Reading an antibody interface with a CarD domain protein

The target is a CarD C-terminal domain-containing protein from Gammaproteobacteria, and the sequence here may be just one domain of it. Its site combines parts of several helices with the loops beside them. The binder is an antibody Fv, made of heavy chain (HC) and light chain (LC) variable domains. Every structure and binding effect described here is computed, not measured.

The target sequence: MSAKEAREIINHLKKWQGKLSGKWKVRATANQATIDKGDPFGYAELVKGLSVMQEQITLSATDRKHLNHGIEFLCEELADALGKTHDRVRQIIDKATASQPTVA

The starting design: VH: EVQLLESGGGLVQPGGSLRLSCAASGFTIDDYLMSWVRQAPGKGLEWVSSIDLEDDATYYADSVKGRFTISRDNSKNTLYLQMNSLRAEDTAVYYCARHGSYDESNYDAMLVWGQGTTVTVSS VL: QAVLTQPASLSASPGASASLTCTLRSGINVGRKIIYWYQQKPGSPPQYLLRYNSDSDKQQGSGVPSRFSGSKDASANAGILLISGLQSEDEADYYCMIYHRGSHVFGGGTKLTVL

Structure prediction before any mutation:
Amino acid sequence: MSAKEAREIINHLKKWQGKLSGKWKVRATANQATIDKGDPFGYAELVKGLSVMQEQITLSATDRKHLNHGIEFLCEELADALGKTHDRVRQIIDKATASQPTVA
Amino acid sequence: EVQLLESGGGLVQPGGSLRLSCAASGFTIDDYLMSWVRQAPGKGLEWVSSIDLEDDATYYADSVKGRFTISRDNSKNTLYLQMNSLRAEDTAVYYCARHGSYDESNYDAMLVWGQGTTVTVSS
Amino acid sequence: QAVLTQPASLSASPGASASLTCTLRSGINVGRKIIYWYQQKPGSPPQYLLRYNSDSDKQQGSGVPSRFSGSKDASANAGILLISGLQSEDEADYYCMIYHRGSHVFGGGTKLTVL
């Protein structure tokens, strides 16, 4: 992806305020479908939603696998596009997800 | 009827070891987040350890990390707490607790508690 | 500094209301935490009462009377358990709990006396 697309993904990660299903099986199925589609904006929504949930609750094993996969995907794509290390991109992702508490 | 029954408590010397058991009935233990919570005489509740469903991820309080091991045997529907290098401050009633369902968004709530088993570490 | 701080004791009259506080450590925002409440009577294990995140995201424990309710006081950075219409059987120890960074952290507990 281009550096412009990478910045759009980061902005989406910051601004997206959608809420994942509270029902574990529904959420797991939807997130697996997002992974299968391979859309970076979908990955950003998945990562944001699960990161917000992780601040409040214990994530299931399936949720943790989905979150880790989404973070790894974004780190690889954004690092290449922005010419940054994985560690620096991980910090950017963590910062982008931490500022927006989910309204219950 | 959902029930949890702890056993294996007793008197042990500092530095000793003890294994607690929590027999579950009325549900399948590997479908839920399970915890051990302890209460020293006259003191409050202290979370000790949890084990997750699915992948058996384990979590420990800093006070017990490296000394205690939580595990389960799904064929016996039983949760365990192996306690090594015991100290006087580990003296407590140890409760087993089952959390809520992930589907009900209350899986951090400890909904079902056992009666507890007493561990005394005399120095 | 303790993660959760509760007053050690509280007294209230039958029929009155008691407001039990659970104050979070500086650096942990009550608005971002679900507050869980437990009751424990002498000689018995704890029992789950309720959880509160917001008015649209709360849950009463099975069989727990509606006179028990949860709220938050953002200015005090605290979760609140309100018990209205106090009865003698409400005399117990009350614990708050949160999930925090892989841990389930309890407050020190409040002994409620109904006089």
């Amino acid at each position: 992806m281009s550096a412009k697309e990478a910045r759009e993904i980061i902005n989406h990660l910051k601004k997206w305020q959608g809420k994942l299903s509270g029902k574990w099986k529904v959420r797991a199925t939807a997130n697996q479908a997002t992974i299968d589609k391979g859309d970076p904006f979908g990955y950003a929504e998945l990562v944001k939603g699960l990161s917000v949930m992780q601040e409040q609750i214990t994530l299931s094993a399936t949720d943790r696998k989905h979150l880790n996969h989404g973070i790894e995907f974004l780190c690889e794509e954004l690092a290449d596009a922005l010419g940054k290390t994985h560690d620096r991109v991980r910090q950017i992702i963590d910062k982008a997800t931490a500022s927006q508490p989910t309204v219950a | 009827e959902v029930q949890l029954l702890e056993s294996g408590g007793g008197l042990v010397q500092p530095g000793g070891s003890l294994r607690l058991s929590c027999a579950a009935s009325g549900f399948t233990i590997d479908d839920y987040l399970m915890s051990w919570v302890r209460q020293a005489p006259g003191k409050g509740l202290e979370w000790v350890s949890s084990i997750d469903l699915e992948d058996d991820a384990t979590y420990y309080a800093d006070s017990v990390k490296g000394r205690f091991t939580i595990s389960r045997d799904n064929s016996k529907n039983t949760l365990y707490l192996q306690m090594n290098s015991l100290r006087a401050e580990d003296t407590a009633v140890y409760y087993c607790a089952r959390h809520g369902s992930y589907d009900e968004s209350n899986y951090d709530a400890m909904l079902v508690w056992g009666q507890g088993t007493t561990v005394t570490v005399s120095s | 500094q303790a993660v959760l701080t509760q007053p050690a004791s509280l007294s209230a009259s039958p029929g009155a209301s008691a407001s039990l506080t659970c104050t979070l450590r500086s650096g942990i925002n009550v608005g971002r935490k679900i507050i869980y409440w437990y009751q424990q009577k002498p000689g018995s294990p704890p029992q789950y009462l309720l959880r509160y995140n917001s008015d649209s995201d709360k849950q009463q424990g099975s069989g727990v009377p509606s006179r028990f309710s949860g709220s938050k006081d953002a200015s005090a950075n605290a979760g609140i358990l309100l018990i209205s219409g106090l009865q003698s059987e409400d005399e117990a120890d009350y614990y708050c709990m949160i999930y925090h960074r892989g841990s389930h952290v309890f407050g020190g507990g409040t002994k409620l006396t109904v006089l």

Numbering runs sequentially along each chain, without a standard antibody scheme. Each mutant is built on the best design so far, called the reference, and compared with it.

Q: HC Y102 rests against target W24 and S60, and LC Y99 against target Q56, I57 and T58. If the reference acquires HC Y102W and LC Y99F, which way does binding move?

A: Far downward, the prediction says. Neither new side chain can be placed reliably, so contacts cannot explain the drop. Both replacements keep an aromatic ring, but their effects cannot be separated.

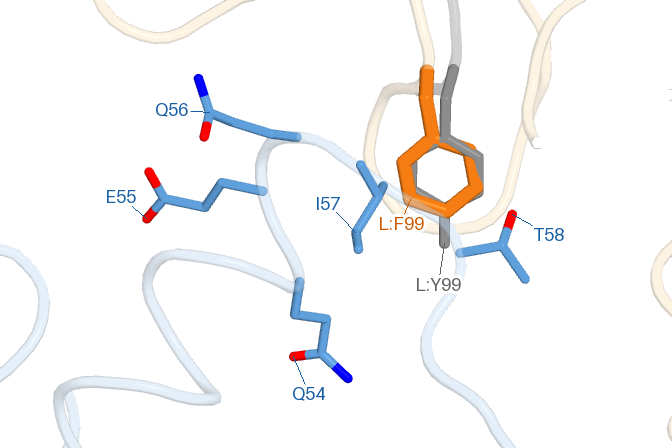
LC Y99F beside target residues Q54 to T58, with the old side chain gray, the new one orange and the target's residues blue. These views use one predicted model apiece and draw its polar contacts as dashes; the text follows the consensus of the predictions, so the two can differ.

Q: HC D108 hydrogen-bonds to the side chain and backbone of target T58, while HC Y102 lies on target W24 and S60. What is the verdict on HC Y102R with HC D108F: tighter, looser or the same?

A: Much looser, as modelled, and again the bound arrangement is uncertain. Phenylalanine cannot make aspartate's side-chain hydrogen bonds, and arginine puts a flexible, charged group where a ring was. Either could be responsible.

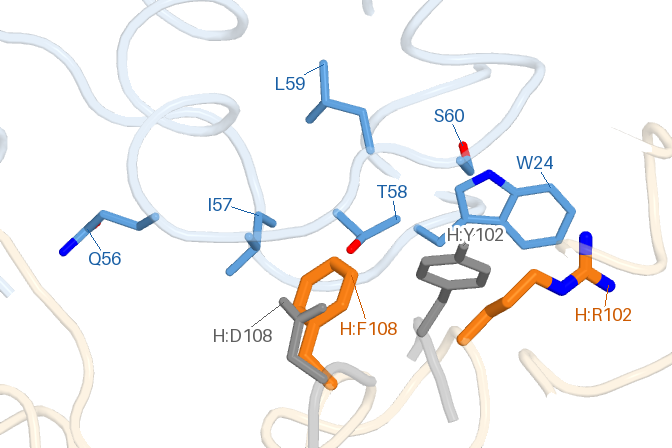
HC Y102R and HC D108F, laid onto the earlier design's pose, near target W24 and Q56 to S60.

Q: HC D52 forms a salt bridge with target R64, which HC A57 only grazes. Does the mutant with HC D52Q and HC A57K bind more tightly than the reference?

A: Yes, it is predicted to, and both replacements carry forward. HC Q52 trades the salt bridge for a hydrogen bond to the backbone of target L59. HC K57 lies against target R64 despite their shared charge, perhaps using its long hydrocarbon stem. Extra reach may help at either position, but neither replacement is tested alone.

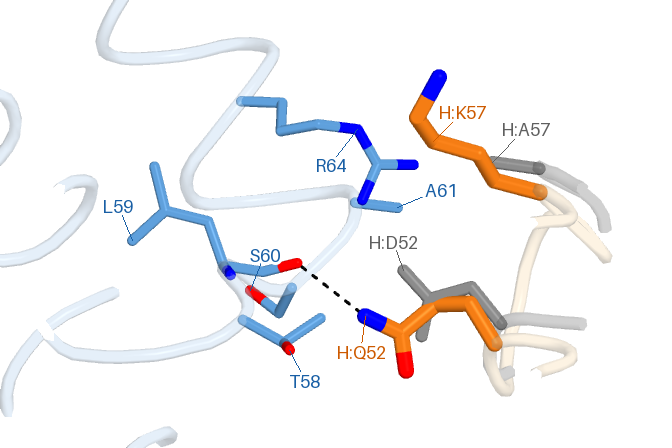
HC D52Q and HC A57K with target T58 to A61 and R64.

Q: LC S54 makes only glancing contact with target A104. Where does LC S54K land relative to the reference?

A: On par in the prediction, so serine stays. The lysine sits near target K19, another positive charge, while HC E54 gains contact with target W24. Any repulsion may be weak or offset by that gain.

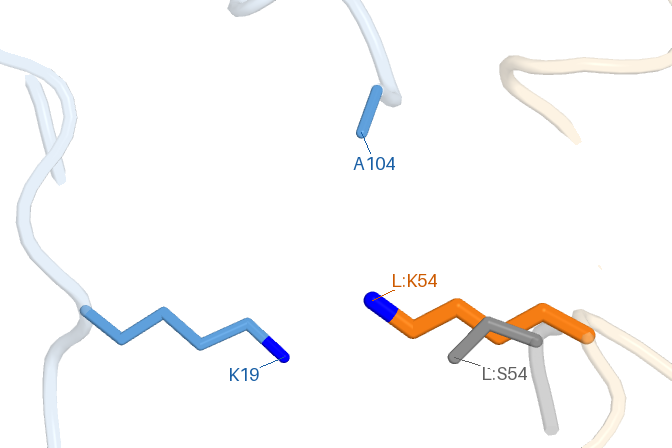
LC S54K with target K19 and A104.

Q: LC Y99 lies along target Q56, I57 and T58. Does LC Y99P weaken or strengthen the binder's grip?

A: It weakens the modelled grip and is dropped. Proline merely brushes target E55, Q56 and T58. It probably offers too little to replace the lost packing, and it may also constrain the binder's loop.

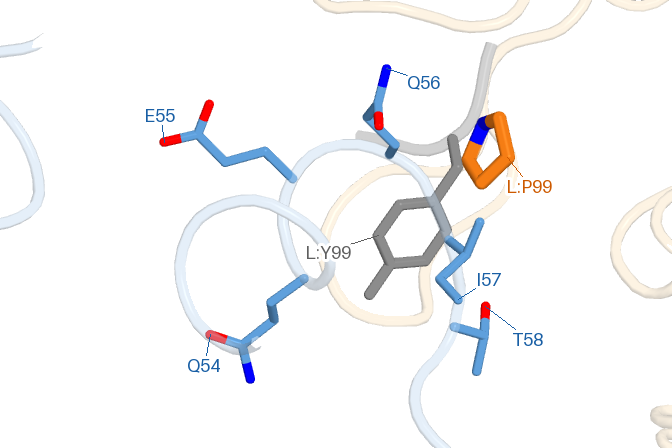
LC Y99P alongside target Q54 to T58.

Q: In the current reference, LC R32 hydrogen-bonds to the backbone of target Q100. Suppose it takes on LC R32L: where does binding go?

A: Probably nowhere, as the prediction stays flat and the reference stands. Leucine settles against target P101, so a nonpolar contact may substitute for the hydrogen bond, or neither may matter much.

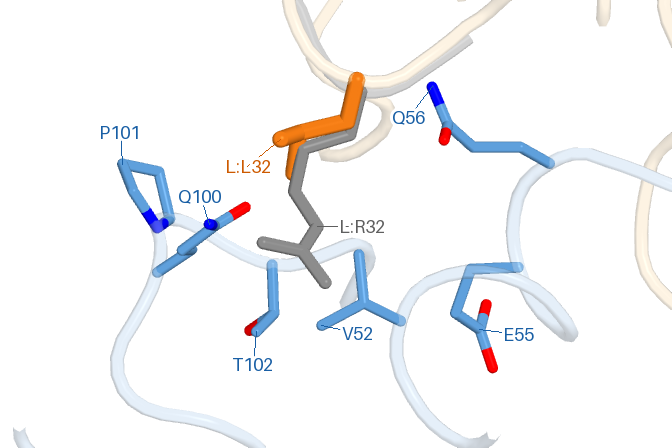
LC R32L among target V52, E55, Q56 and Q100 to T102.

Q: LC S56 just skims target A104. Is the verdict on LC S56F tighter, looser or the same?

A: The same, as computed, and it is not kept. The phenylalanine finds no lasting partner on the target. A larger hydrophobic group presumably adds little without a surface to cover.

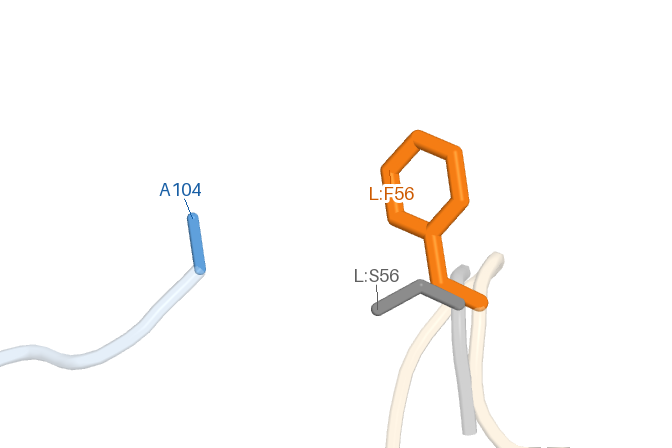
LC S56F and target A104.

Q: LC R32G removes the side chain that bonds to the backbone of target Q100. Does this mutant bind more tightly than the reference?

A: No, it is predicted to bind about as tightly, and arginine stays. Glycine has only a faint contact with target Q56. Since leucine and glycine are both tolerated, this side chain seems to contribute little in this reference.

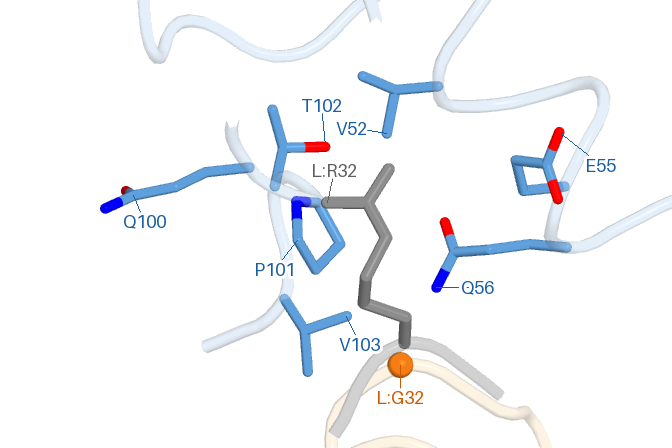
LC R32G with target V52, E55, Q56 and Q100 to V103.

Q: HC E54 leans on target A61 and hydrogen-bonds to its backbone, and LC I34 sits against target Q56. Where does HC E54H with LC I34S land relative to the reference?

A: Below it in predicted binding, so the pair is discarded. Neither new residue holds a contact with the target. Elsewhere, HC Y107 shifts from target T58 to I57, and LC Y99 picks up target E55. The contacts lost at the replaced positions probably outweigh these adjustments, though each one's share is unknown.

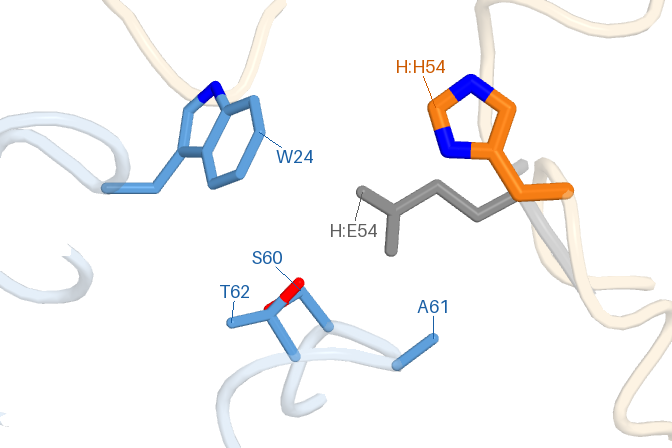
HC E54H near target W24, S60, A61 and T62.

Q: LC S54 is at the fringe of target A104, and LC Y99 covers target Q56, I57 and T58. Do LC S54Q and LC Y99W together weaken or strengthen the grip?

A: They weaken it in the prediction and are left behind. LC Q54 scarcely reaches target K19. LC W99 keeps the packing and adds hydrogen bonds to the backbone of target Q54 and I57, so the contacts do not explain the loss. Tryptophan's bulk may be costly, but this mutant does not isolate it.

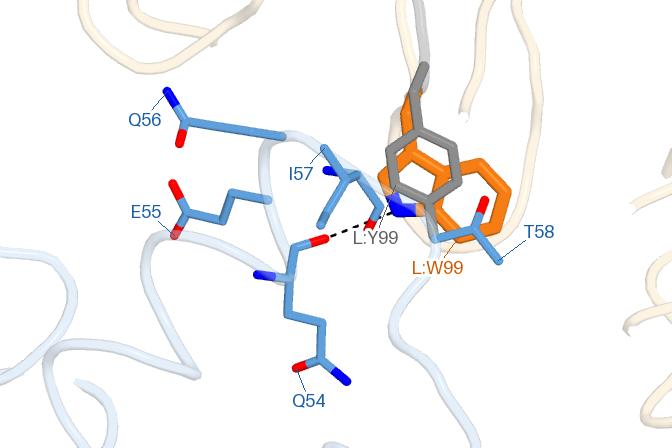
LC Y99W beside target Q54 to T58.

Q: LC Y99 still lies across target Q56, I57 and T58. If the reference acquires LC Y99N, which direction does binding move?

A: Upward, by the prediction, making this the new reference. Asparagine stays against target Q56 and I57 and hydrogen-bonds to target T58. The other chain adjusts too: HC Y102 gains a backbone-to-backbone hydrogen bond with target W24, HC E54 meets that same tryptophan, and HC S105 meets target G22, while HC Y107 leaves target T58. A compact polar residue may let the interface seat better. Given the proline result, small size alone seems insufficient.

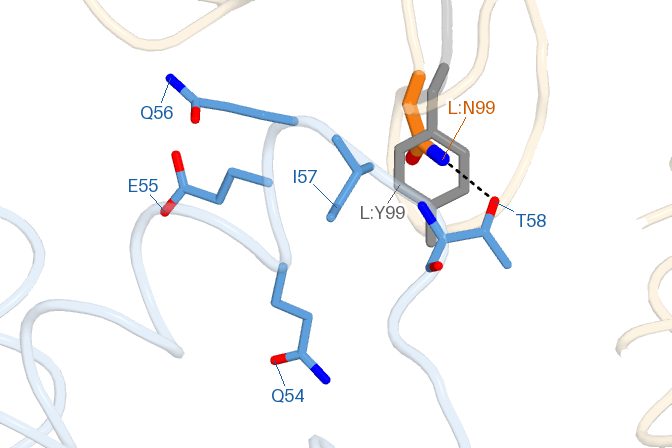
LC Y99N with target Q54 to T58.

Q: HC Y102 now combines its backbone bond to target W24 with packing against target W24 and S60. What is the verdict on HC Y102P: tighter, looser or the same?

A: Far looser in the model, so tyrosine stays. Proline's backbone makes a hydrogen bond to target W24, but the packing disappears. HC E54 also loses its bonds to target T62, and HC Y107 loses target G22. New contacts from HC N106 to target I57 and from LC R32 to target Q56 and Q100 do not compensate. The tyrosine probably both covers the target and helps position nearby loops.

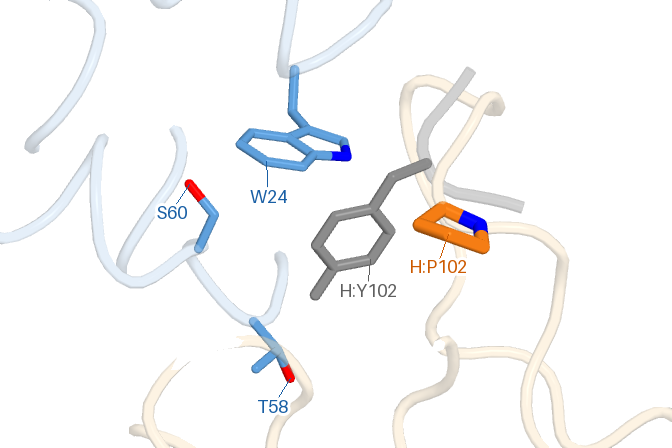
HC Y102P with target W24, T58 and S60.

Q: HC Y107 nestles against target G22, M53 and I57. Does the HC Y107L mutant bind more tightly than the reference?

A: No, it is predicted to bind much less tightly and is set aside. Leucine only grazes target T58. Target W24 loses its contact with HC E54 and its backbone bond with HC Y102, and a salt bridge between LC R32 and target E55 goes too. Leucine is hydrophobic but apparently too short to span the segments that tyrosine reaches.

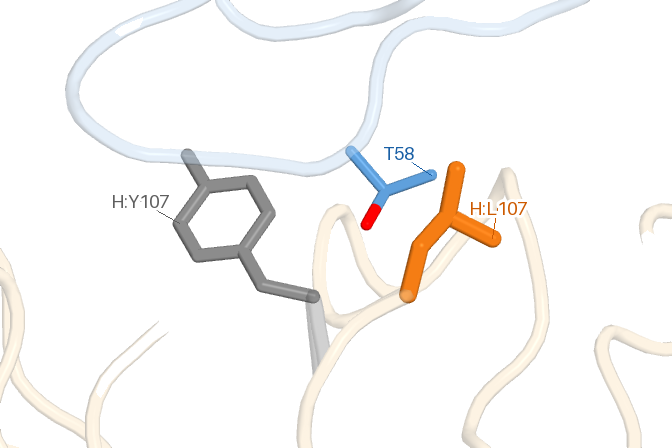
HC Y107L near target T58, with the old binder laid onto the new pose.

Q: HC L53 has no consistent contact with the target. Where does HC L53F land relative to the reference?

A: Above it in predicted binding, and it becomes the reference. Phenylalanine reaches target W24 and S60, the patch that HC Y102 also covers. HC D103 gains packing and a salt bridge with target K25, and HC S105 bonds to the backbone of target G22. The ring likely fills unused space beside the target's tryptophan and may steady the neighbouring binder loop.

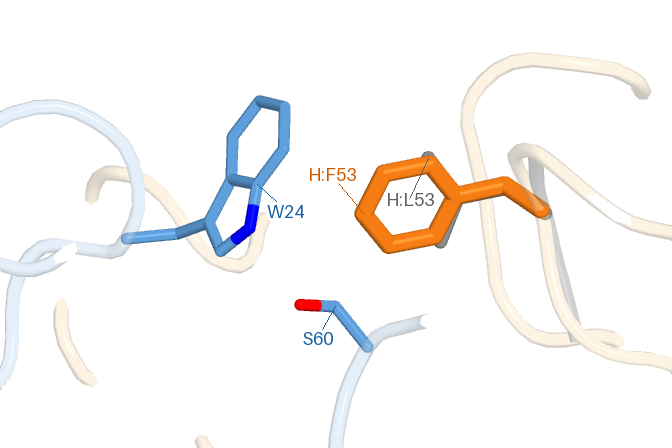
HC L53F beside target W24 and S60.

Q: HC D103 holds target K25 through packing, a salt bridge and a hydrogen bond to its backbone. Does HC D103L weaken or strengthen the grip?

A: Neither, as the computed grip is essentially unchanged, and aspartate stays. Leucine only brushes target K23. Hydrogen bonds to the target backbone also vanish, from HC Y102 to T58, HC S105 to G22 and LC Y36 to Q56. The contacts do not explain why these losses cost so little.

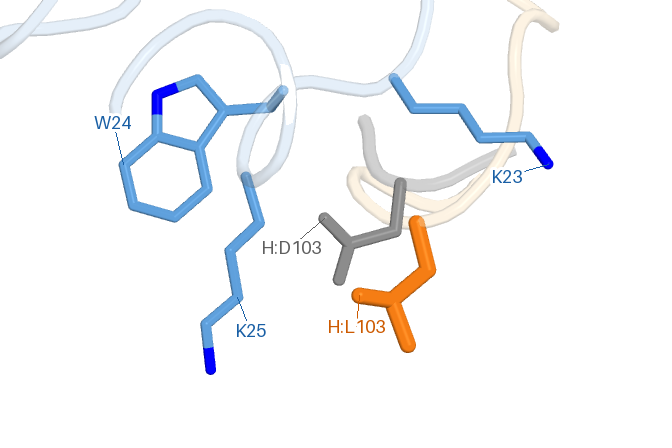
HC D103L with target K23, W24 and K25.

The best design overall carries HC D52Q, HC L53F, HC A57K and LC Y99N. It is predicted to bind far better than the starting design, and its interface is modelled with confidence.

The final sequence: VH: EVQLLESGGGLVQPGGSLRLSCAASGFTIDDYLMSWVRQAPGKGLEWVSSIQFEDDKTYYADSVKGRFTISRDNSKNTLYLQMNSLRAEDTAVYYCARHGSYDESNYDAMLVWGQGTTVTVSS VL: QAVLTQPASLSASPGASASLTCTLRSGINVGRKIIYWYQQKPGSPPQYLLRYNSDSDKQQGSGVPSRFSGSKDASANAGILLISGLQSEDEADYYCMINHRGSHVFGGGTKLTVL

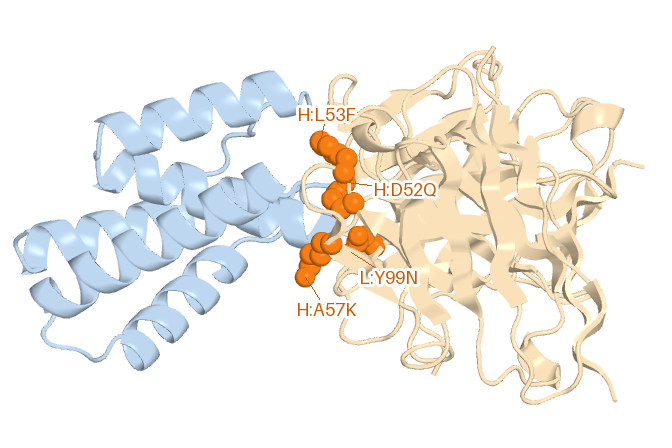
The whole final complex, with the target pale blue, the binder pale orange and the side chains that differ from the start as orange spheres.

The predictions favor a binder that holds the target stretch from Q56 to T62 while covering target W24. Aromatic side chains suit the packing: phenylalanine at HC 53 and tyrosine at HC 102 against target W24 and S60, and tyrosine at HC 107 between target G22 and I57. Polar groups suit the target loop, with LC N99 and HC D108 bonding to T58, HC Q52 to the backbone of T58 and L59, and HC E54 to A61 and T62. Target R64 takes a salt bridge from HC D55 and packing from HC K57. Among these polar positions, only LC 99 is tested alone.

The predictions argue against proline at HC 102 or LC 99 and leucine at HC 107. Every mutant lacking HC Y102 fares far worse, and the paired replacements that remove HC D108, or HC E54 and LC I34, or that introduce LC W99, also lose ground. The single replacements tried at LC 32, LC 54, LC 56 and HC 103 leave predicted binding about level, so a contact seen in a model is not necessarily one the interface depends on.